User: The target is the Response regulatory domain-containing protein from Limisphaerales.

Target sequence: MAYELEFFSLTDKPALVAVSTLEWQARVLGVLDSMGYKIHVAQNHQDFINRFTQFMYQIVVIEELFDCTKPEENQALQFVQNLPMNMRRHAVIILLSDRFTTMSPMHAFAQSVHAVIASSEFNMLEPLFQRVINDNNLFLAPFRQASEQVAQSRSE

Starting minibinder: MSERERAAELRAGAAEMAARLSMGGVTLLQAARAFGYPITREEFRRMSVDEREELFVDIYERHGDILARQDPEEDPEDFFRRYRR

Predicted structure:
């Protein structure tokens, strides 16, 4: 398993899944596989942290009760929540929990993640994942374009 | 416009701002403490989902003009250092 973490190709779409509820994990894995992701499954909080810091995952799916019985015990979620932006901006982070309203921007913001999805919406995981990815890409495009214009102005 | 319609518009604007700030790496607790809300990390962890929502709606209502200047490419701590009151 460790050598797989070191061998992503340029065309791979890396995904990291931190889900301990087996029914939920199976649905997430099936959806991510259908979307063409190369999936790594974290076994526990420390394994999640090791994998996340070693590779540039495009999408990260975390269950609120991953490897714990209380949300405040989820060290994987806490790690991402406390990480400086430059260390996590590369990944879309999605939190799975029945405590939240699916796709609520305020719930996601309060949790320092890109999106929250409740299990009642798991029949729609693929379009929801794609929406989060698309929204994140559209959000960053104007800032990337503005940076390029400033660079051009300074060179001229 | 009725008071209910104004409250709904405020909450819609707050939700749009939350999506922007989230992508810029701003956290709700960080913003609250930067604007002088006396909330500890432990108190924040105990807040319900509804309480966190109302907290952000209040921050947005009072400081939305400042929040709108946040650049997602800038470190949030550097941003808040310039606008802290």
């Amino acid at each position: 398993m460790a050598y797989e973490l070191e061998f992503f190709s340029l065309t791979d779409k890396p995904a990291l899944v931190a889900v301990s509820t087996l029914e939920w994990q199976a649905r997430v894995l099936g959806v991510l596989d259908s979307m063409g992701y190369k999936i790594h499954v974290a076994q526990n909080h420390q394994d999640f942290i090791n994998r996340f810091t070693q590779f540039m995952y495009q999408i990260v799916v975390i269950e609120e009760l991953f490897d714990c019985t209380k949300p405040e015990e989820n060290q994987a979620l806490q790690f991402v929540q406390n990480l400086p932006m430059n260390m996590r901006r590369h990944a879309v982070i999605i939190l799975l929990s029945d405590r939240f309203t699916t796709m609520s921007p305020m719930h996601a913001f309060a949790q320092s993640v890109h999106a929250v999805i409740a299990s009642s919406e798991f029949n729609m995981l693929e379009p929801l994942f794609q929406r989060v990815i698309n929204d994140n890409n559209l959000f960053l495009a104007p800032f990337r374009q503005a940076s390029e214009q400033v660079a051009q102005s300074r060179s001229e | 416009m009725s008071e209910r319609e104004r409250a709904a518009e405020l909450r819609a604007g707050a939700a749009e701002m939350a999506a922007r700030l989230s992508m810029g790496g701003v956290t709700l607790l960080q913003a609250a403490r930067a604007f002088g809300y006396p909330i500890t990390r432990e108190e924040f962890r105990r807040m319900s989902v509804d309480e966190r929502e109302e907290l952000f709606v209040d921050i947005y209502e009072r400081h939305g003009d400042i929040l709108a200047r946040q650049d997602p490419e800038e470190d949030p701590e550097d941003f808040f250092r310039r606008y802290r009151r």

Model: All structures and outcomes here are computed, so each verdict reflects how a predicted interface is rated and not a laboratory measurement.

User: What does Val49Ile+Glu53Lys do to the binder?

Model: This variant ranks lower than the starting design, which stays in place. Both swaps sit in the binder's fourth helix. Ile49 rests against the target's Phe100 and His107, as valine does, while Lys53 keeps the contact with target Met106 and adds His107. Binder Thr27 and Pro76 also reach target Ser112 and Met85. The added contacts don't explain the drop, and neither swap can be singled out.

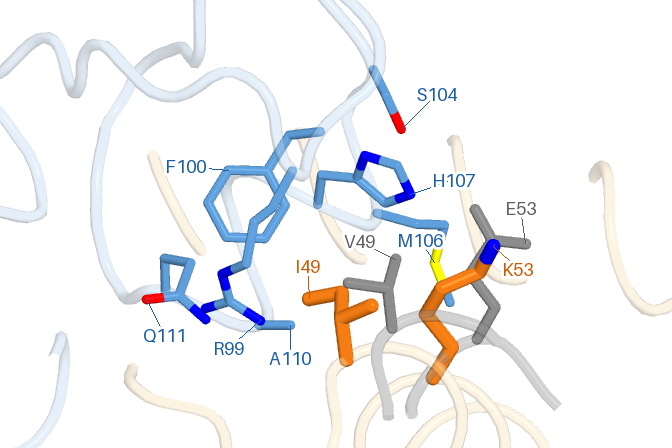
Val49Ile+Glu53Lys near target Phe100, Met106 and His107, with old side chains gray, new ones orange and target residues blue. Dashes in these pictures mark polar contacts in a single prediction; some don't hold up in repeat predictions, and the text doesn't count them.

User: How about Phe56Tyr, in the same helix?

Model: It is expected to enhance affinity, and this variant becomes the best design so far. Tyrosine lies against the target's Met106 and Phe109 just as phenylalanine does, and binder Ala18 gains a contact with target Pro105. The ring still suits these greasy partners. The added hydroxyl shows no hydrogen bond to the target, so it may help by subtly adjusting how the helices sit.

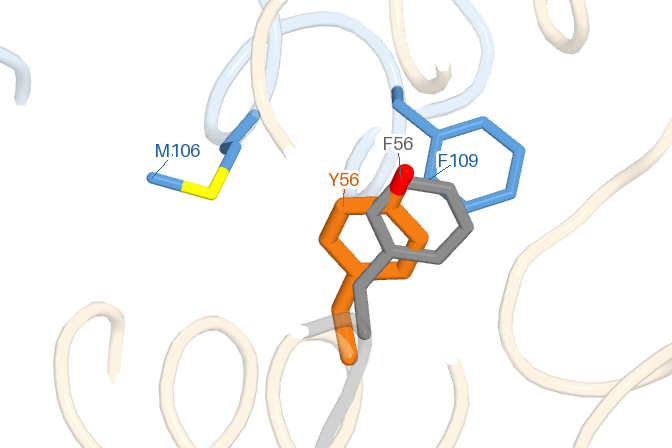
Phe56Tyr beside target Met106 and Phe109.

User: What happens with Arg11Val in the first helix?

Model: The variant ranks about level with the best design so far and is not kept. Either side chain only grazes the target's Met106, which probably explains why length and charge matter little here. The backbones of binder Met23 and Pro72 lose their hydrogen bonds to target Arg89 at no evident cost.

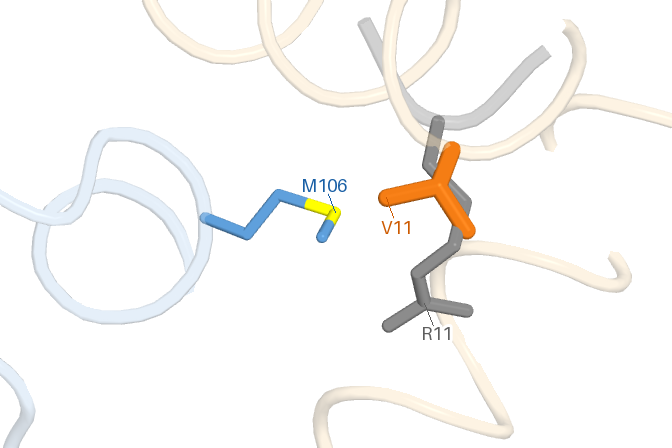
Arg11Val near target Met106.

User: And Ala18Met, further along that helix?

Model: It scores far below the best design so far. Binder Ala18 nestles against the target's Pro105, Met106 and Phe109, whereas with methionine the prediction finds no reliable binding arrangement. Methionine is hydrophobic enough for such neighbours, so the likely trouble is size: there seems to be room for little more than a methyl group.

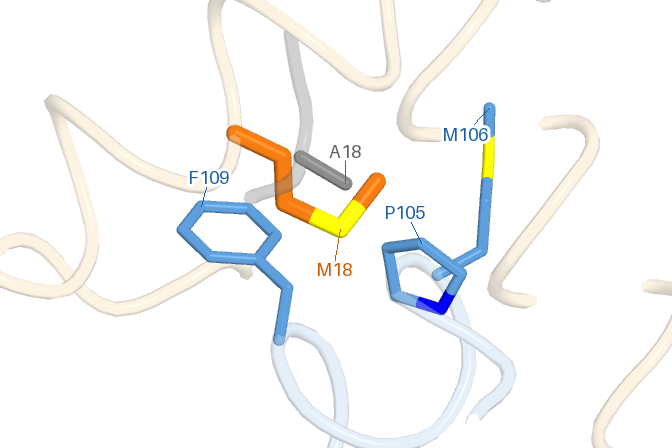
Ala18Met with target Pro105, Met106 and Phe109.

User: What about Ala18Asp?

Model: This is expected to be a much weaker binder, and again the placement on the target is uncertain, so there are no trustworthy new contacts to describe. Aspartate is shorter than methionine but still larger than alanine. It would also bring a charge against the target's nonpolar Pro105, Met106 and Phe109, where shedding water is costly. Ala18 stays.

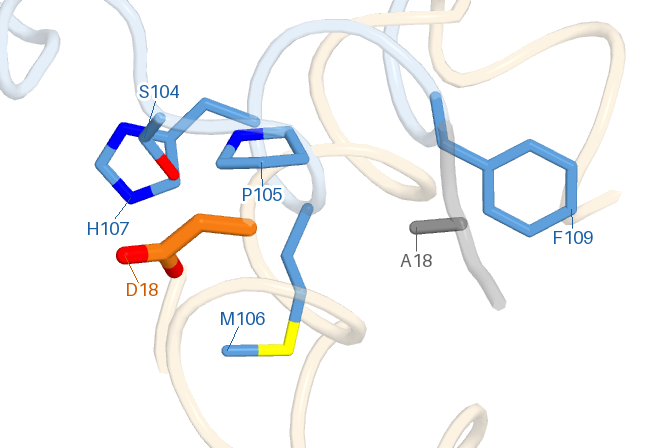
Ala18Asp laid onto the earlier design's pose, near target Pro105, Met106 and Phe109.

User: How does Leu28Ala in the second helix fare?

Model: It ranks far lower than the best design so far. Leucine spans the target's Phe109 and Ala110, while alanine reaches only Phe109. The hydrogen bond from the binder's Met23 backbone to target Arg89 goes too, but Arg11Val loses that harmlessly. The likelier cause is a gap in the hydrophobic packing, so leucine is retained.

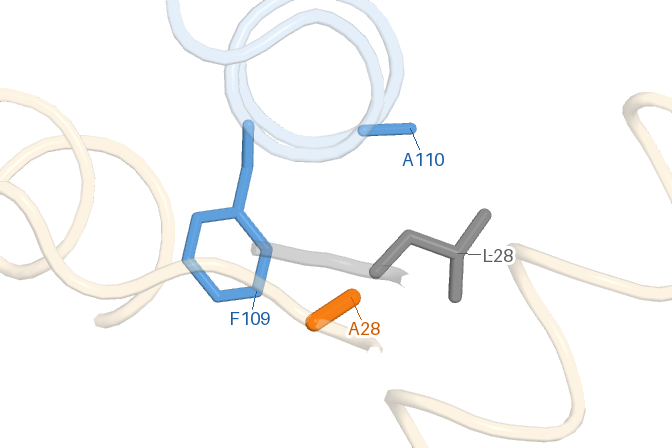
Leu28Ala against target Phe109 and Ala110.

User: What comes of Glu73Phe+Glu77Asp?

Model: The pair scores above the best design so far and takes its place. In a binder loop, Glu73 merely brushes the target's Phe143, whereas Phe73 settles against both Phe139 and Phe143. An aromatic ring is a more natural partner for those rings than a carboxylate is. Position 77, in the fifth helix, has no lasting target contact with either side chain. Phe73 is therefore the plausible source of the gain, though no variant separates the two.

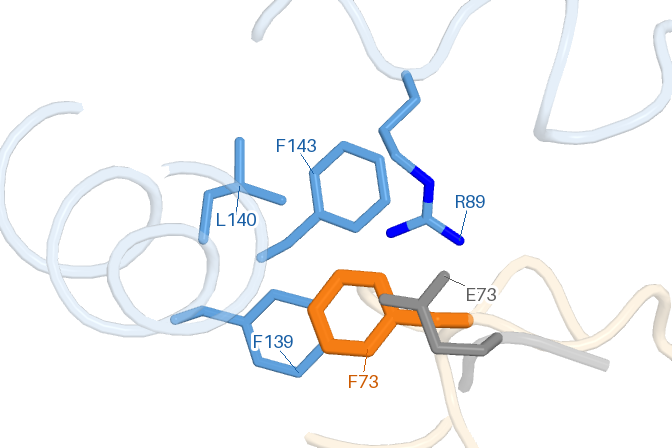
Glu73Phe among target Arg89, Phe139, Leu140 and Phe143.

User: What is the effect of Arg45Tyr+Tyr56Phe?

Model: Together they are expected to reduce affinity, so neither is adopted. In the binder's third helix, Arg45 lies against the target's oppositely charged Glu72. Tyrosine instead touches target Gln78 and hydrogen-bonds to Asn82. Phe56 keeps target Phe109 but lets go of Met106, while binder Ala18 loses target Pro105 and binder Met23 its backbone bond to target Arg89. Undoing the favorable Phe56Tyr swap could account for the decline, which leaves the effect of Tyr45 unknown.

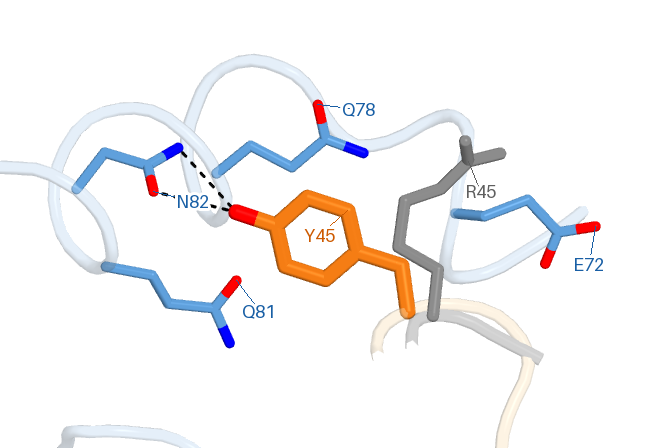
Arg45Tyr near target Glu72, Gln78, Gln81 and Asn82.

User: And Val26Ile, in the loop after the first helix?

Model: This variant ranks higher and is the new best design so far. Isoleucine actually makes less contact with the target's Phe109 than valine does. Elsewhere, though, binder Ser22 gains a hydrogen bond to the backbone of Phe109, and binder Pro72 gains contact with target Phe143. The benefit looks indirect, with the extra carbon perhaps seating the loop so that other residues fit better.

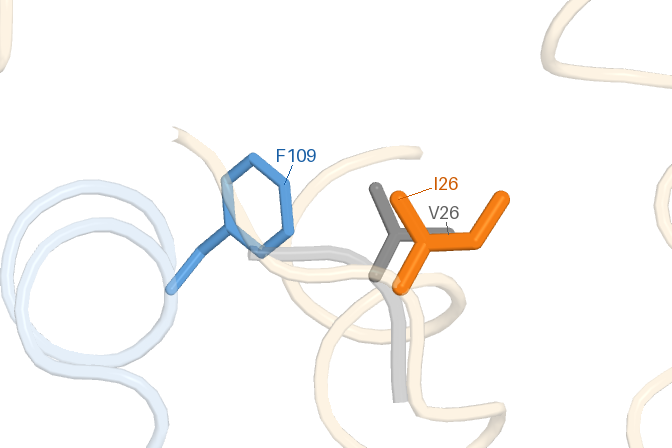
Val26Ile beside target Phe109.

User: What does Gly25Tyr do next door?

Model: It scores below the best design so far and is dropped. Glycine hardly reaches the target's Met85, while tyrosine presses against Met85 and Arg89. In exchange, binder Met23 loses target Asn136, and the binder's Pro72 backbone loses its hydrogen bond to Arg89. The large ring may displace its neighbours, or the loop may need a backbone shape that glycine adopts most easily.

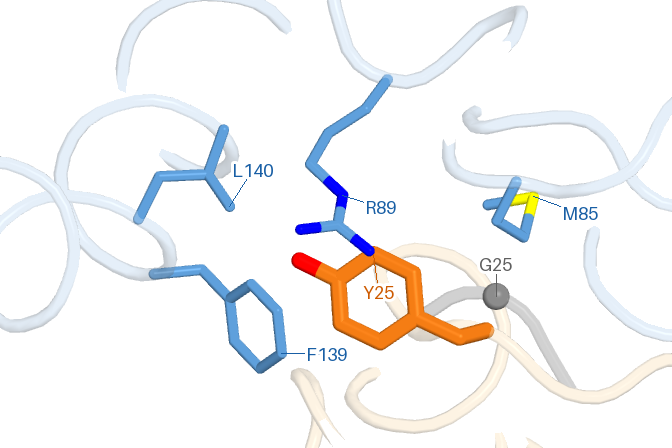
Gly25Tyr near target Met85, Arg89, Phe139 and Leu140.

User: How does Ala18Arg turn out?

Model: A large loss of affinity is predicted. Alanine's fit against the target's Pro105, Met106 and Phe109 gives way to a complex that cannot be modelled with confidence. Hydrophobic, negative and positive replacements all fare very poorly here, and all are larger than alanine, which points to crowding as the shared cause.

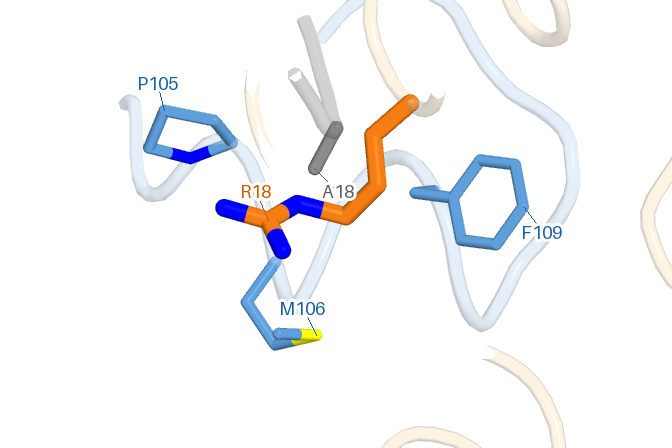
Ala18Arg with target Pro105, Met106 and Phe109.

User: What about Arg20His, also in the first helix?

Model: Predicted affinity is essentially unchanged, so Arg20 stays. Arginine only skims the target's Phe139, and histidine makes fuller contact with it. Rings can pair well, but this contact may be too peripheral to add much.

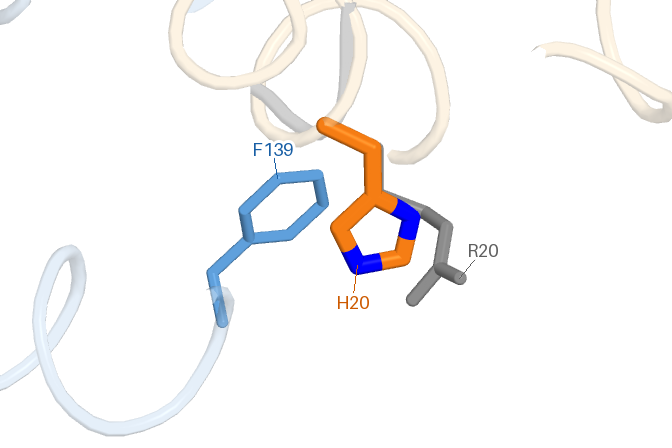
Arg20His beside target Phe139.

User: And Arg20Trp?

Model: It also scores on a par with the best design so far and is not taken up. Tryptophan leans on the target's Phe139, while binder Ala18 loses its contact with target Phe109. That could be an even trade, but histidine brings no gain either, so the simpler reading is that position 20 is tolerant.

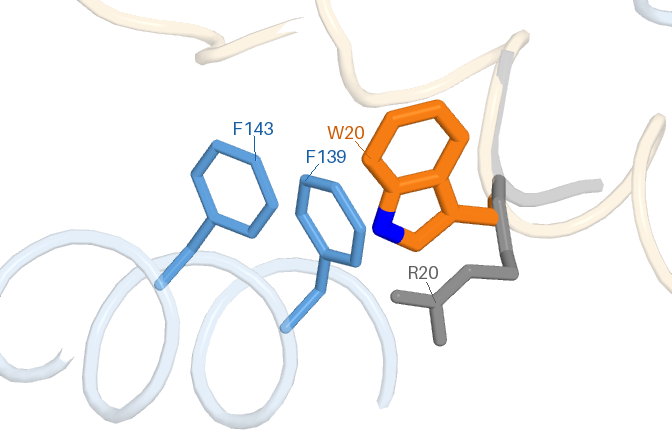
Arg20Trp near target Phe139 and Phe143.

User: What happens with Arg41Ala in the third helix?

Model: The ranking holds about steady, and the best design so far keeps its arginine. Arg41 hydrogen-bonds to the target's Asn82, whereas alanine has no persistent contact with the target. The bond seems dispensable, perhaps because water can satisfy both partners about as well.

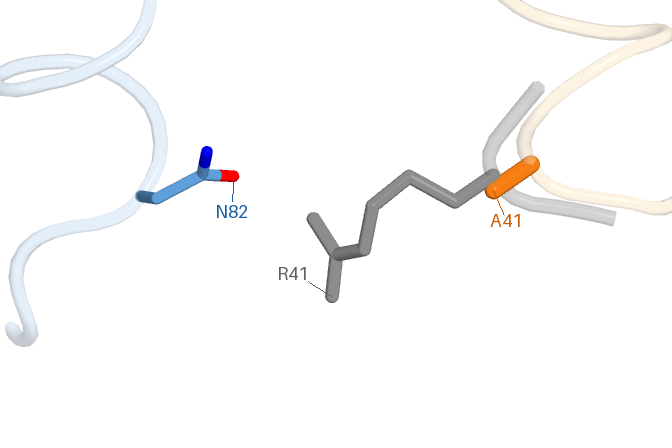
Arg41Ala near target Asn82.

User: How about Phe44Arg+Tyr56Leu?

Model: This variant is expected to be a far weaker binder and is set aside. Phe44, in the binder's third helix, has only a glancing contact with the target's Ala110, and arginine forms a hydrogen bond to that residue's backbone. Leu56 still touches target Met106 and Phe109, while binder Met23 loses its backbone bond to target Arg89. These contacts don't account for so large a fall. Leucine may fill the space less well than a ring, or Phe44 may support the binder's own core, but the two effects can't be separated.

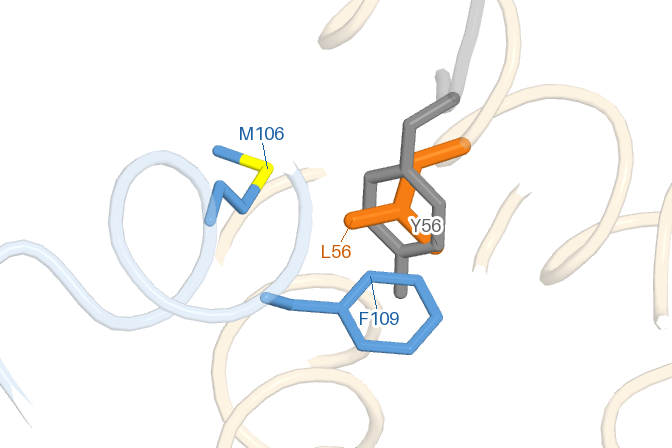
Tyr56Leu against target Met106 and Phe109.

User: What does Glu53Val do?

Model: It ranks about the same as the best design so far, which stands. By this stage binder Glu53 both touches the target's Met106 and hydrogen-bonds to His107. Valine keeps only the Met106 contact, suggesting that the hydrogen bond contributes little.

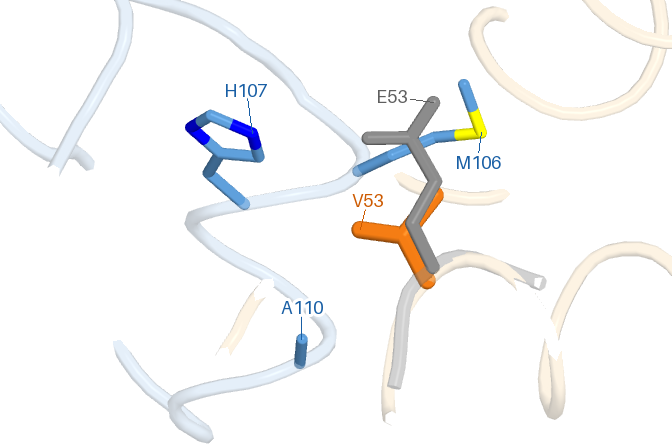
Glu53Val near target Met106, His107 and Ala110.

User: And Glu53Arg?

Model: No real change in affinity is expected, so Glu53 remains. Arginine likewise touches the target's Met106 without bonding to His107. Since even reversing the charge is tolerated, suspicion for the Val49Ile+Glu53Lys result shifts toward Ile49, although lysine is never tried alone and the surrounding design has changed.

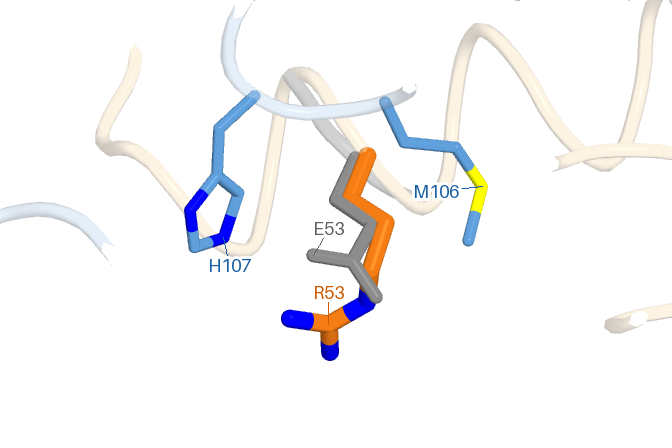
Glu53Arg near target Met106 and His107.

User: Which design comes out best overall?

Model: The one carrying Val26Ile+Phe56Tyr+Glu73Phe+Glu77Asp. It ranks far higher than the starting design, and its interface is predicted with confidence.

Final sequence: MSERERAAELRAGAAEMAARLSMGGITLLQAARAFGYPITREEFRRMSVDEREELYVDIYERHGDILARQDPFEDPDDFFRRYRR

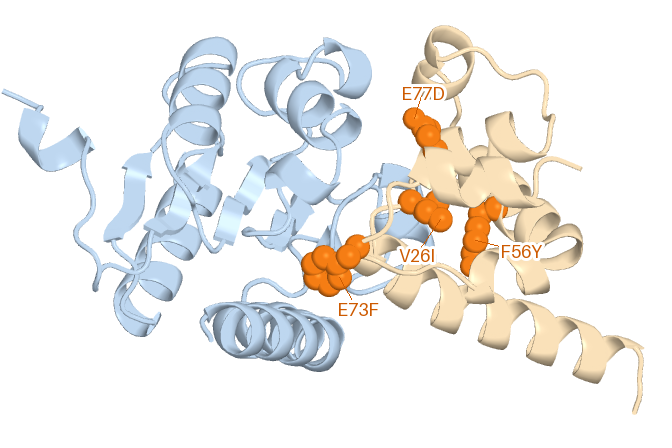
The whole final complex, with the target pale blue, the binder pale orange and side chains that differ from the start as orange spheres.

User: So what does this target want from a binder?

Model: The predictions favor close hydrophobic packing around the target's Pro105, Met106, Phe109 and Ala110. On the binder, that means a tiny alanine at 18, leucine's reach at 28 and tyrosine in preference to phenylalanine at 56. Leu21 also covers target Phe109, and Ser22 hydrogen-bonds to the target backbone at Phe109 and Val113, though neither is varied. In the adjoining loop, the predictions prefer glycine to tyrosine at 25 and isoleucine to valine at 26.

A second patch, the target's Phe139, Leu140 and Phe143, is covered by binder Met23, Pro72 and Phe73. An aromatic ring at 73 appears favorable, with the caveat that it arrives together with Asp77.

Binder positions 11, 20, 41 and 53 accept the replacements tried with little predicted effect. The clearest things to avoid are enlarging Ala18 and trimming Leu28. Phe44, Arg45 and Val49 are safest left alone, though the evidence comes only from paired swaps. Extra contacts by themselves are a poor guide, since the modelled gains seem to depend on how well the whole binder sits on these two patches.